# Mutating a minibinder against Dirigent protein 5

The target is Dirigent protein 5, from the plant *Arabidopsis thaliana*. The site spans several of its strands and loops, where aromatic side chains and methionines mix with polar residues. The binder is a helical protein of 63 residues.

Target sequence: ARKPSKSQPKPCKNFVLYYHDIMFGVDDVQNATSAAVTNPPGLGNFKFGKLVIFDDPMTIDKNFQSEPVARAQGFYFYDMKNDYNAWFAYTLVFNSTQHKGTLNIMGADLMMVQSRDLSVVGGTGDFFMSRGIVTFETDTFEGAKYFRVKMDIKLYECY

Starting binder: SDDRDKILAKARELIAEAENGGDTEEIEDALFFVDIFTRQKGLADDEEVREALEELREALERR

Backbone model:
Amino acid sequence: ARKPSKSQPKPCKNFVLYYHDIMFGVDDVQNATSAAVTNPPGLGNFKFGKLVIFDDPMTIDKNFQSEPVARAQGFYFYDMKNDYNAWFAYTLVFNSTQHKGTLNIMGADLMMVQSRDLSVVGGTGDFFMSRGIVTFETDTFEGAKYFRVKMDIKLYECY
Amino acid sequence: SDDRDKILAKARELIAEAENGGDTEEIEDALFFVDIFTRQKGLADDEEVREALEELREALERR
């Protein structure tokens, strides 16, 4: 007889998207998708207090030139004085043939670990009153110009 | 590992840029991300990675 598999709570919806941040383009500011807002004193080696606002495409594959299925709009800031750490708050805005609505995500980006969880704290439209987890994994970076985060989204309350 | 090779290649690229007239602020911002990625992948104690990052910091200090 087949052994029962160990179960985890099954999400009612699960999908993976890639978040692309295009930070700085020399002579190409219009292509940047994020902007630093603050210039705090005592920034040190960990950019404590630097706040970045973003309007970043979300794609199904790793190609940043692919048509986005959503946009991530919000901010993150570096919030630890003596080591790397960040905090995110953003909306995923879906306006596609498959989905129309928003997910609201917030929490600590525990930058010193490879996989880190943030909370889906709500949603609208097709994602009405959603709750869930988004797992971040940094997929790649290209110097100080671009980084890509794999976002594994698991919803546990779907209406 | 593939992640280790990527980190070493990027560090060496940045060292070359620091020695060949690259923009200091851009190199320092890239080092910030390399250091984070190194820590995320558990490679901070890898001797070759540590030495490459130390060499990069020294190259930036010489500018």
């Amino acid at each position: 007889a087949r052994k029962p598999s160990k179960s985890q709570p099954k999400p009612c919806k699960n999908f993976v998207l890639y978040y692309h941040d295009i930070m700085f383009g020399v002579d190409d500011v219009q292509n940047a998708t994020s902007a630093a807002v603050t210039n705090p004193p005592g920034l040190g080696n960990f950019k404590f207090g630097k706040l970045v606002i973003f309007d970043d495409p979300m794609t199904i594959d790793k190609n940043f030139q692919s048509e986005p299925v959503a946009r991530a709009q919000g901010f993150y800031f570096y919030d630890m004085k003596n080591d790397y750490n960040a905090w995110f708050a953003y909306t995923l805005v879906f306006n596609s043939t498959q989905h129309k609505g928003t997910l609201n995500i917030m929490g600590a980006d525990l930058m010193m670990v490879q996989s880190r969880d943030l909370s889906v704290v709500g949603g609208t439209g097709d994602f009405f009153m959603s709750r869930g987890i988004v797992t971040f994994e940094t997929d790649t970076f290209e110097g100080a110009k671009y980084f890509r985060v794999k976002m594994d989204i698991k919803l546990y309350e779907c209406y | 590992s593939d992640d280790r090779d990527k980190i070493l290649a990027k560090a060496r690229e940045l060292i070359a840029e620091a020695e060949n007239g690259g923009d200091t602020e851009e190199i320092e911002d890239a080092l910030f991300f390399v250091d984070i990625f190194t820590r995320q992948k558990g490679l901070a104690d890898d001797e070759e990675v540590r030495e490459a990052l130390e060499e990069l910091r020294e190259a930036l200090e010489r500018r």

Nothing here is measured: the structures are computed, and each mutation's effect is inferred from how a prediction model rates the interface. Every mutant is compared with the parent sequence, the best design so far.

## Phe32Trp and Asp35Val

On the binder's second helix, Phe32 nestles among target Phe46, Lys47, Tyr78 and Tyr84, while Asp35 hydrogen-bonds to that same Tyr84. What do Phe32Trp and Asp35Val do?

Predicted affinity decreases. Tryptophan trades target Phe46 and Tyr78 for Gly44 and Asn45, and valine cannot make the hydrogen bond. Either loss could be responsible.

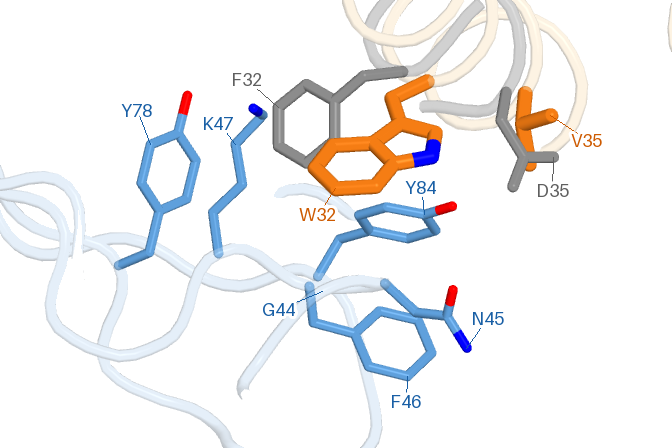
Phe32Trp and Asp35Val near target Phe46, Tyr78 and Tyr84, with old side chains gray, new ones orange and target residues blue. Dashes in these pictures mark polar contacts in a single prediction; the text follows the consensus of the predictions, so the two can differ.

## Asp29Ile and Lys41Asn

Binder Asp29 forms a salt bridge with target Lys47, and binder Lys41 rests against target Gln114. How do Asp29Ile and Lys41Asn fare?

The pair lowers predicted affinity. Isoleucine touches target Ala144 and asparagine hydrogen-bonds to Gln114, perhaps too little to replace the salt bridge and lysine's reach.

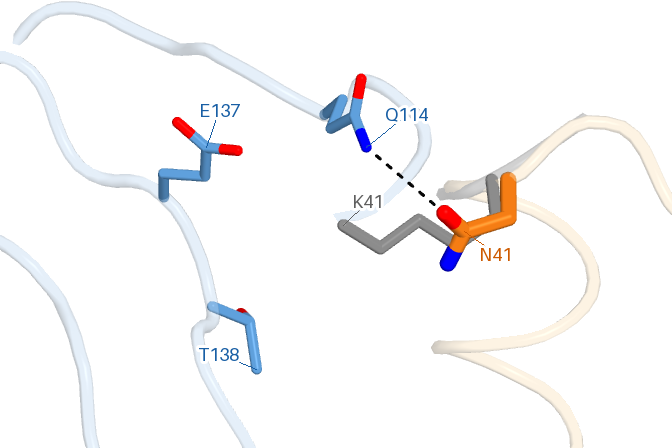
Lys41Asn beside target Gln114, Glu137 and Thr138.

## Ile36Asn and Arg39Ile

Binder Ile36 lies against target Tyr84 and Met111, while binder Arg39 pairs with target Asp83 and touches Met112. What follows from Ile36Asn with Arg39Ile?

Predicted affinity barely moves. Asparagine keeps the old neighbors and hydrogen-bonds to the Met111 backbone, while the new isoleucine meets Tyr84 and Met112. Gains and losses may cancel.

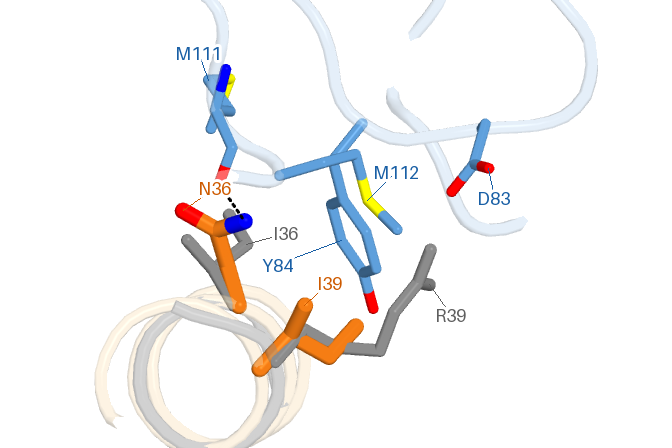
Ile36Asn and Arg39Ile with target Asp83, Tyr84, Met111 and Met112.

## Arg39Leu

What if Arg39Leu alone removes the binder's salt bridge to target Asp83?

Predicted affinity increases slightly, and this mutant becomes the parent sequence. Leucine settles against target Tyr84, suggesting that nonpolar contact with this ring can replace the charge pair.

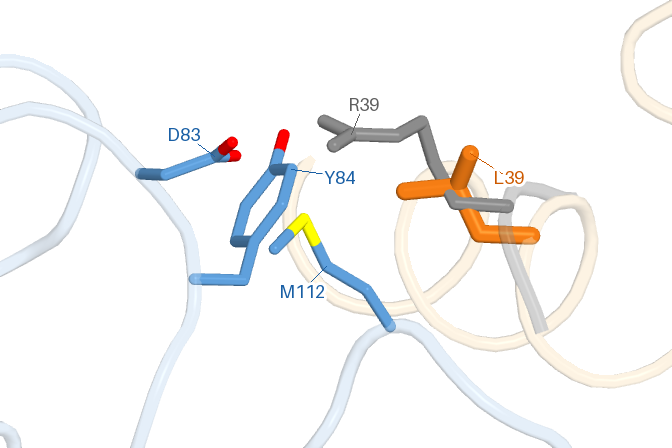
Arg39Leu near target Asp83, Tyr84 and Met112.

## Lys41Ser

In the new parent sequence, Lys41 makes a salt bridge to target Glu137 and a hydrogen bond to the Thr138 backbone. How does Lys41Ser compare?

It decreases predicted affinity. Serine finds no lasting partner on the target, probably because it is too short.

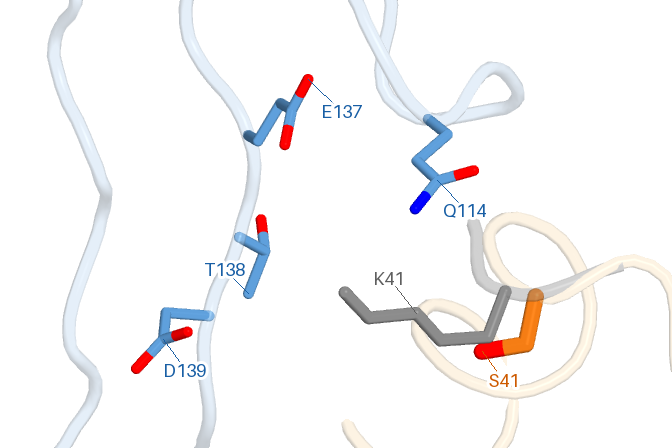
Lys41Ser with target Gln114, Glu137, Thr138 and Asp139.

## Glu28Ala and Asp35Val

Binder Glu28 has no consistent target contact, whereas Asp35 hydrogen-bonds to target Tyr84. What happens with Glu28Ala and Asp35Val?

Predicted affinity falls. Alanine also stays clear of the target, and valine touches Tyr84 without the hydrogen bond. The two effects cannot be separated here.

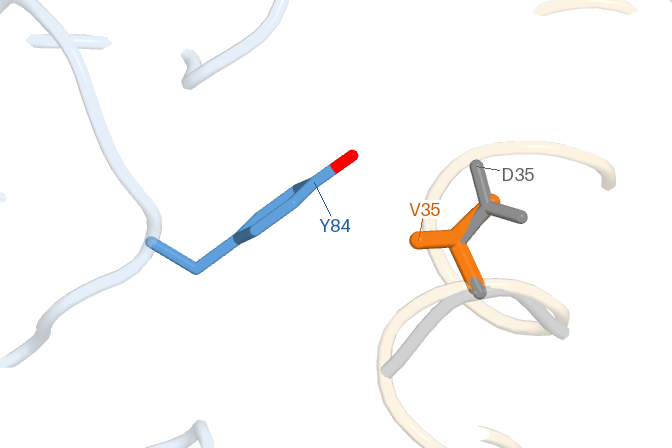
Asp35Val beside target Tyr84.

## Phe32His and Phe33Asn

Binder Phe32 sits in the aromatic cluster around target Tyr78, and its neighbor Phe33 contacts target Met23, Phe141 and Ala144. What comes of Phe32His with Phe33Asn?

Predicted affinity decreases sharply, and the binder can no longer be placed reliably. Removing so much hydrophobic surface at once is a likely cause.

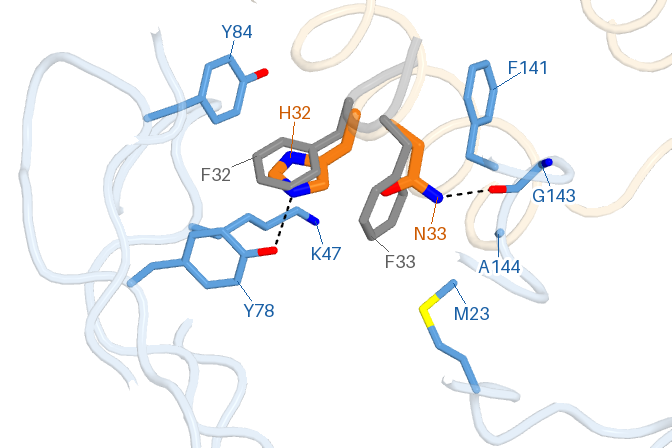
Phe32His and Phe33Asn with target Met23, Tyr78, Tyr84 and Phe141.

## Lys10Glu and Val34Ala

Lys10, on the binder's first helix, only grazes target Phe141 and Gly143. Val34, on the second, leans on that same Phe141. Where do Lys10Glu and Val34Ala lead?

They bring a large increase in predicted affinity, and both are carried forward. Glutamate lies against Phe141 and hydrogen-bonds to the Gly143 backbone, while alanine still touches Phe141. Binder Lys6 also shifts from target Thr140 to Phe141, bonding to its backbone. The smaller alanine may let both helices fit around the ring, though neither mutation is tested alone.

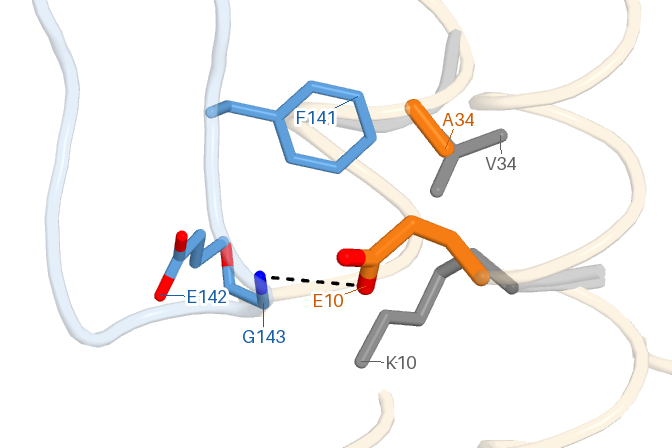
Lys10Glu and Val34Ala around target Phe141, Glu142 and Gly143.

## Lys6Ile and Phe33Asn

Binder Lys6 now bonds to target Phe141, and binder Phe33 contacts target Met23, Phe141 and Phe147. What is the effect of Lys6Ile and Phe33Asn?

Predicted affinity holds steady, and neither is kept. Both new residues touch Phe141, and asparagine hydrogen-bonds to the target's Gly143 backbone, possibly offsetting the lost packing.

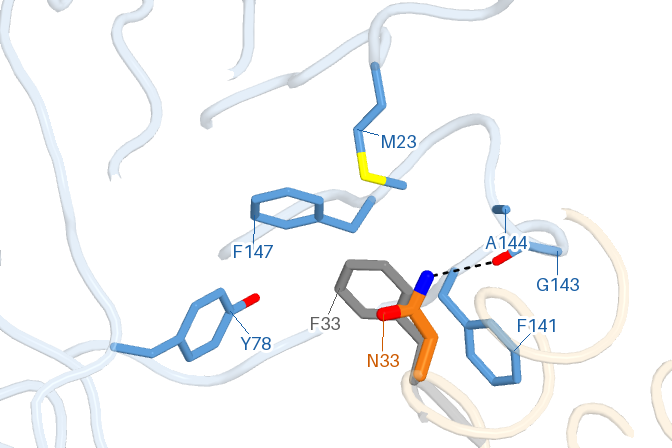
Phe33Asn among target Met23, Phe141, Gly143 and Phe147.

## Glu10Tyr and Lys41His

Binder Glu10 engages target Phe141 and Gly143, while binder Lys41 reaches target Glu137 and Thr138. How do Glu10Tyr and Lys41His perform?

The result is a steep decrease in predicted affinity. Both keep their hydrogen bonds to the target backbone, but the Glu137 salt bridge disappears and binder Lys6 leaves Phe141. The bulky tyrosine may displace Lys6, though histidine could also contribute.

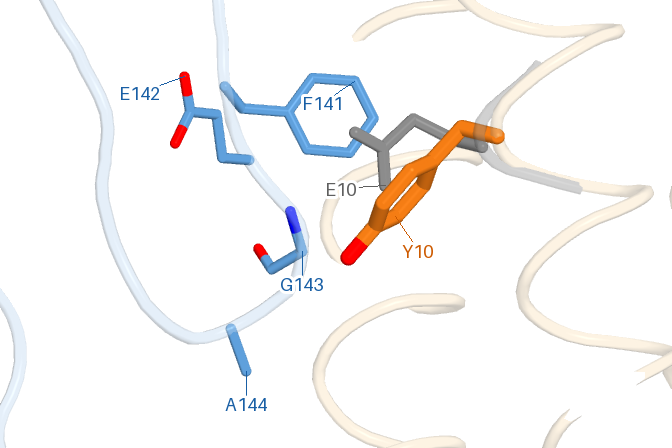
Glu10Tyr along target Phe141, Glu142, Gly143 and Ala144.

## Asp35Val

In this parent sequence, Asp35 only brushes target Tyr84. What does Asp35Val do by itself?

Predicted affinity is essentially unchanged, so aspartate stays. Valine rests on Tyr84, and binder Lys41 loses its salt bridge at no evident net cost. The earlier decreases involving Asp35Val may therefore reflect its partner mutations or the different parent sequences.

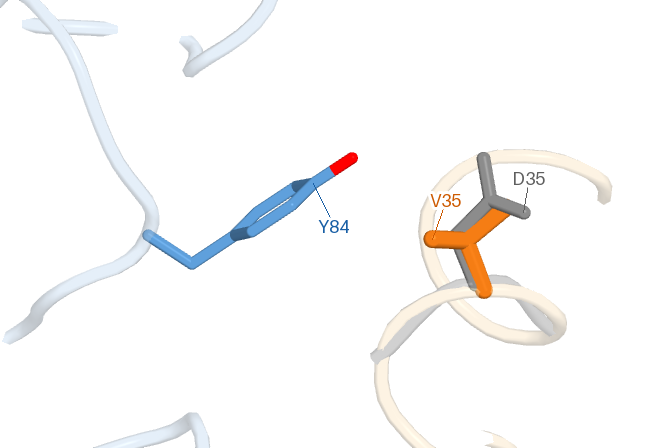
Asp35Val next to target Tyr84.

## Asp5Glu and Glu26Ile

Binder Asp5 lacks a regular target partner, while binder Glu26 forms a salt bridge with target Lys145. Do Asp5Glu and Glu26Ile make a difference?

Predicted affinity stays about level, and the parent sequence stands. The new glutamate remains off the interface and isoleucine just skims target Ala144, so that salt bridge seems dispensable.

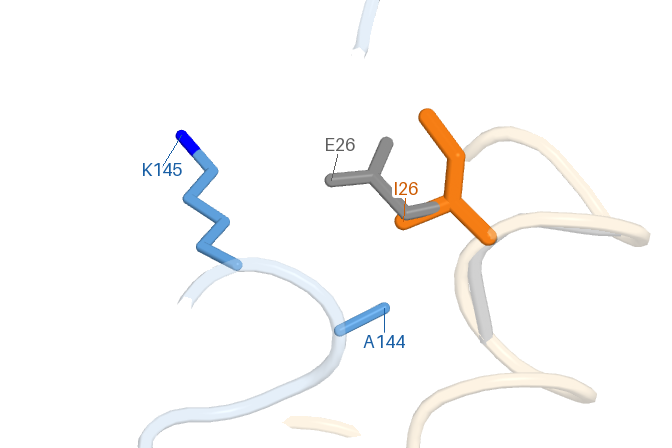
Glu26Ile near target Ala144 and Lys145.

## Ala30Gly and Ile36Val

Binder Ala30 sits against target Gly143 and Ala144, and binder Ile36 against target Tyr84 and Met111. What does trimming them with Ala30Gly and Ile36Val do?

There is little change in predicted affinity, and the mutant is set aside. Glycine is left with faint contacts, while valine keeps isoleucine's partners. Binder Phe32 gains target Met111, which may compensate.

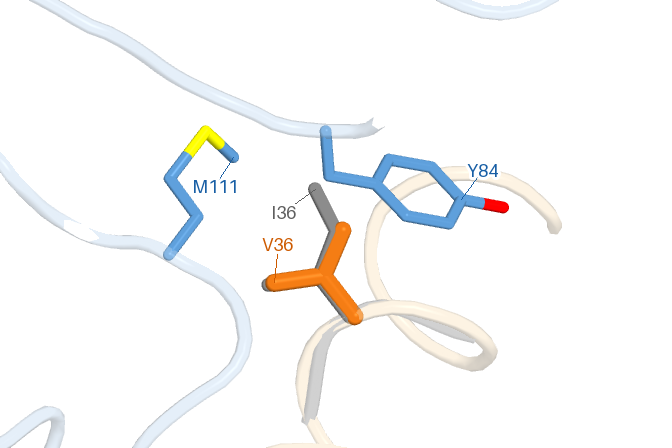
Ile36Val with target Tyr84 and Met111.

## Ile36Val and Leu43Glu

Binder Ile36 still contacts target Tyr84 and Met111, while Leu43, in a binder loop, has no stable contact with the target. What about pairing Ile36Val with Leu43Glu?

A slight increase in predicted affinity follows, and both are kept. Valine holds the same neighbors and binder Phe32 again reaches Met111, but glutamate finds no target partner. Since the previous mutant shares that packing, the contacts do not explain the gain.

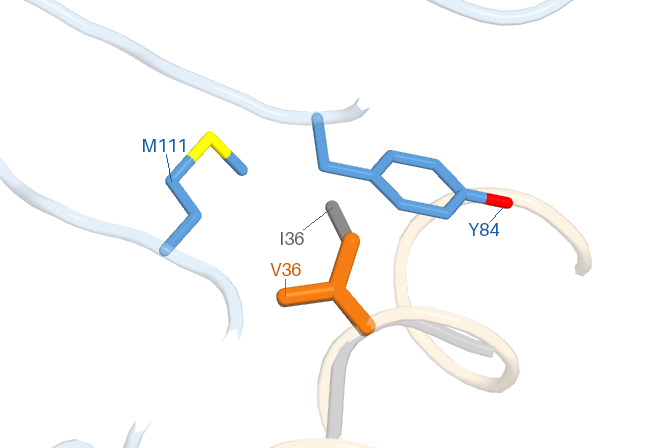
Ile36Val beside target Tyr84 and Met111.

## The final design

The best design carries Lys10Glu, Val34Ala, Ile36Val, Arg39Leu and Leu43Glu. Its interface is modelled with confidence, and its predicted affinity is far above the starting binder's.

Final binder: SDDRDKILAEARELIAEAENGGDTEEIEDALFFADVFTLQKGEADDEEVREALEELREALERR

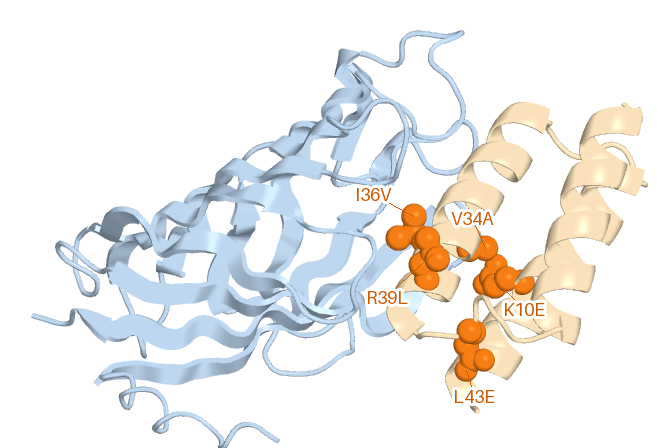
The final complex, with the target pale blue, the binder pale orange and mutated side chains as orange spheres.

## What this target wants

The predictions favor a binder that surrounds target Phe141 from both helices. Binder Glu10 and a small Ala34 together give the largest gain, with Lys6, Phe33 and Phe37 completing that patch. Around target Tyr84, they favor nonpolar binder residues: Phe32, valine or isoleucine at 36, and Leu39. The binder's long polar Lys41 and Gln40, the latter never mutated, add hydrogen bonds to the target backbone.

The predictions argue against shortening binder Lys41, making positions 32 and 33 polar together, and, less certainly, placing tryptophan at 32 or tyrosine at 10. Salt bridges from binder positions 26 and 39 appear optional, while the one from Asp29 to target Lys47 is safer kept.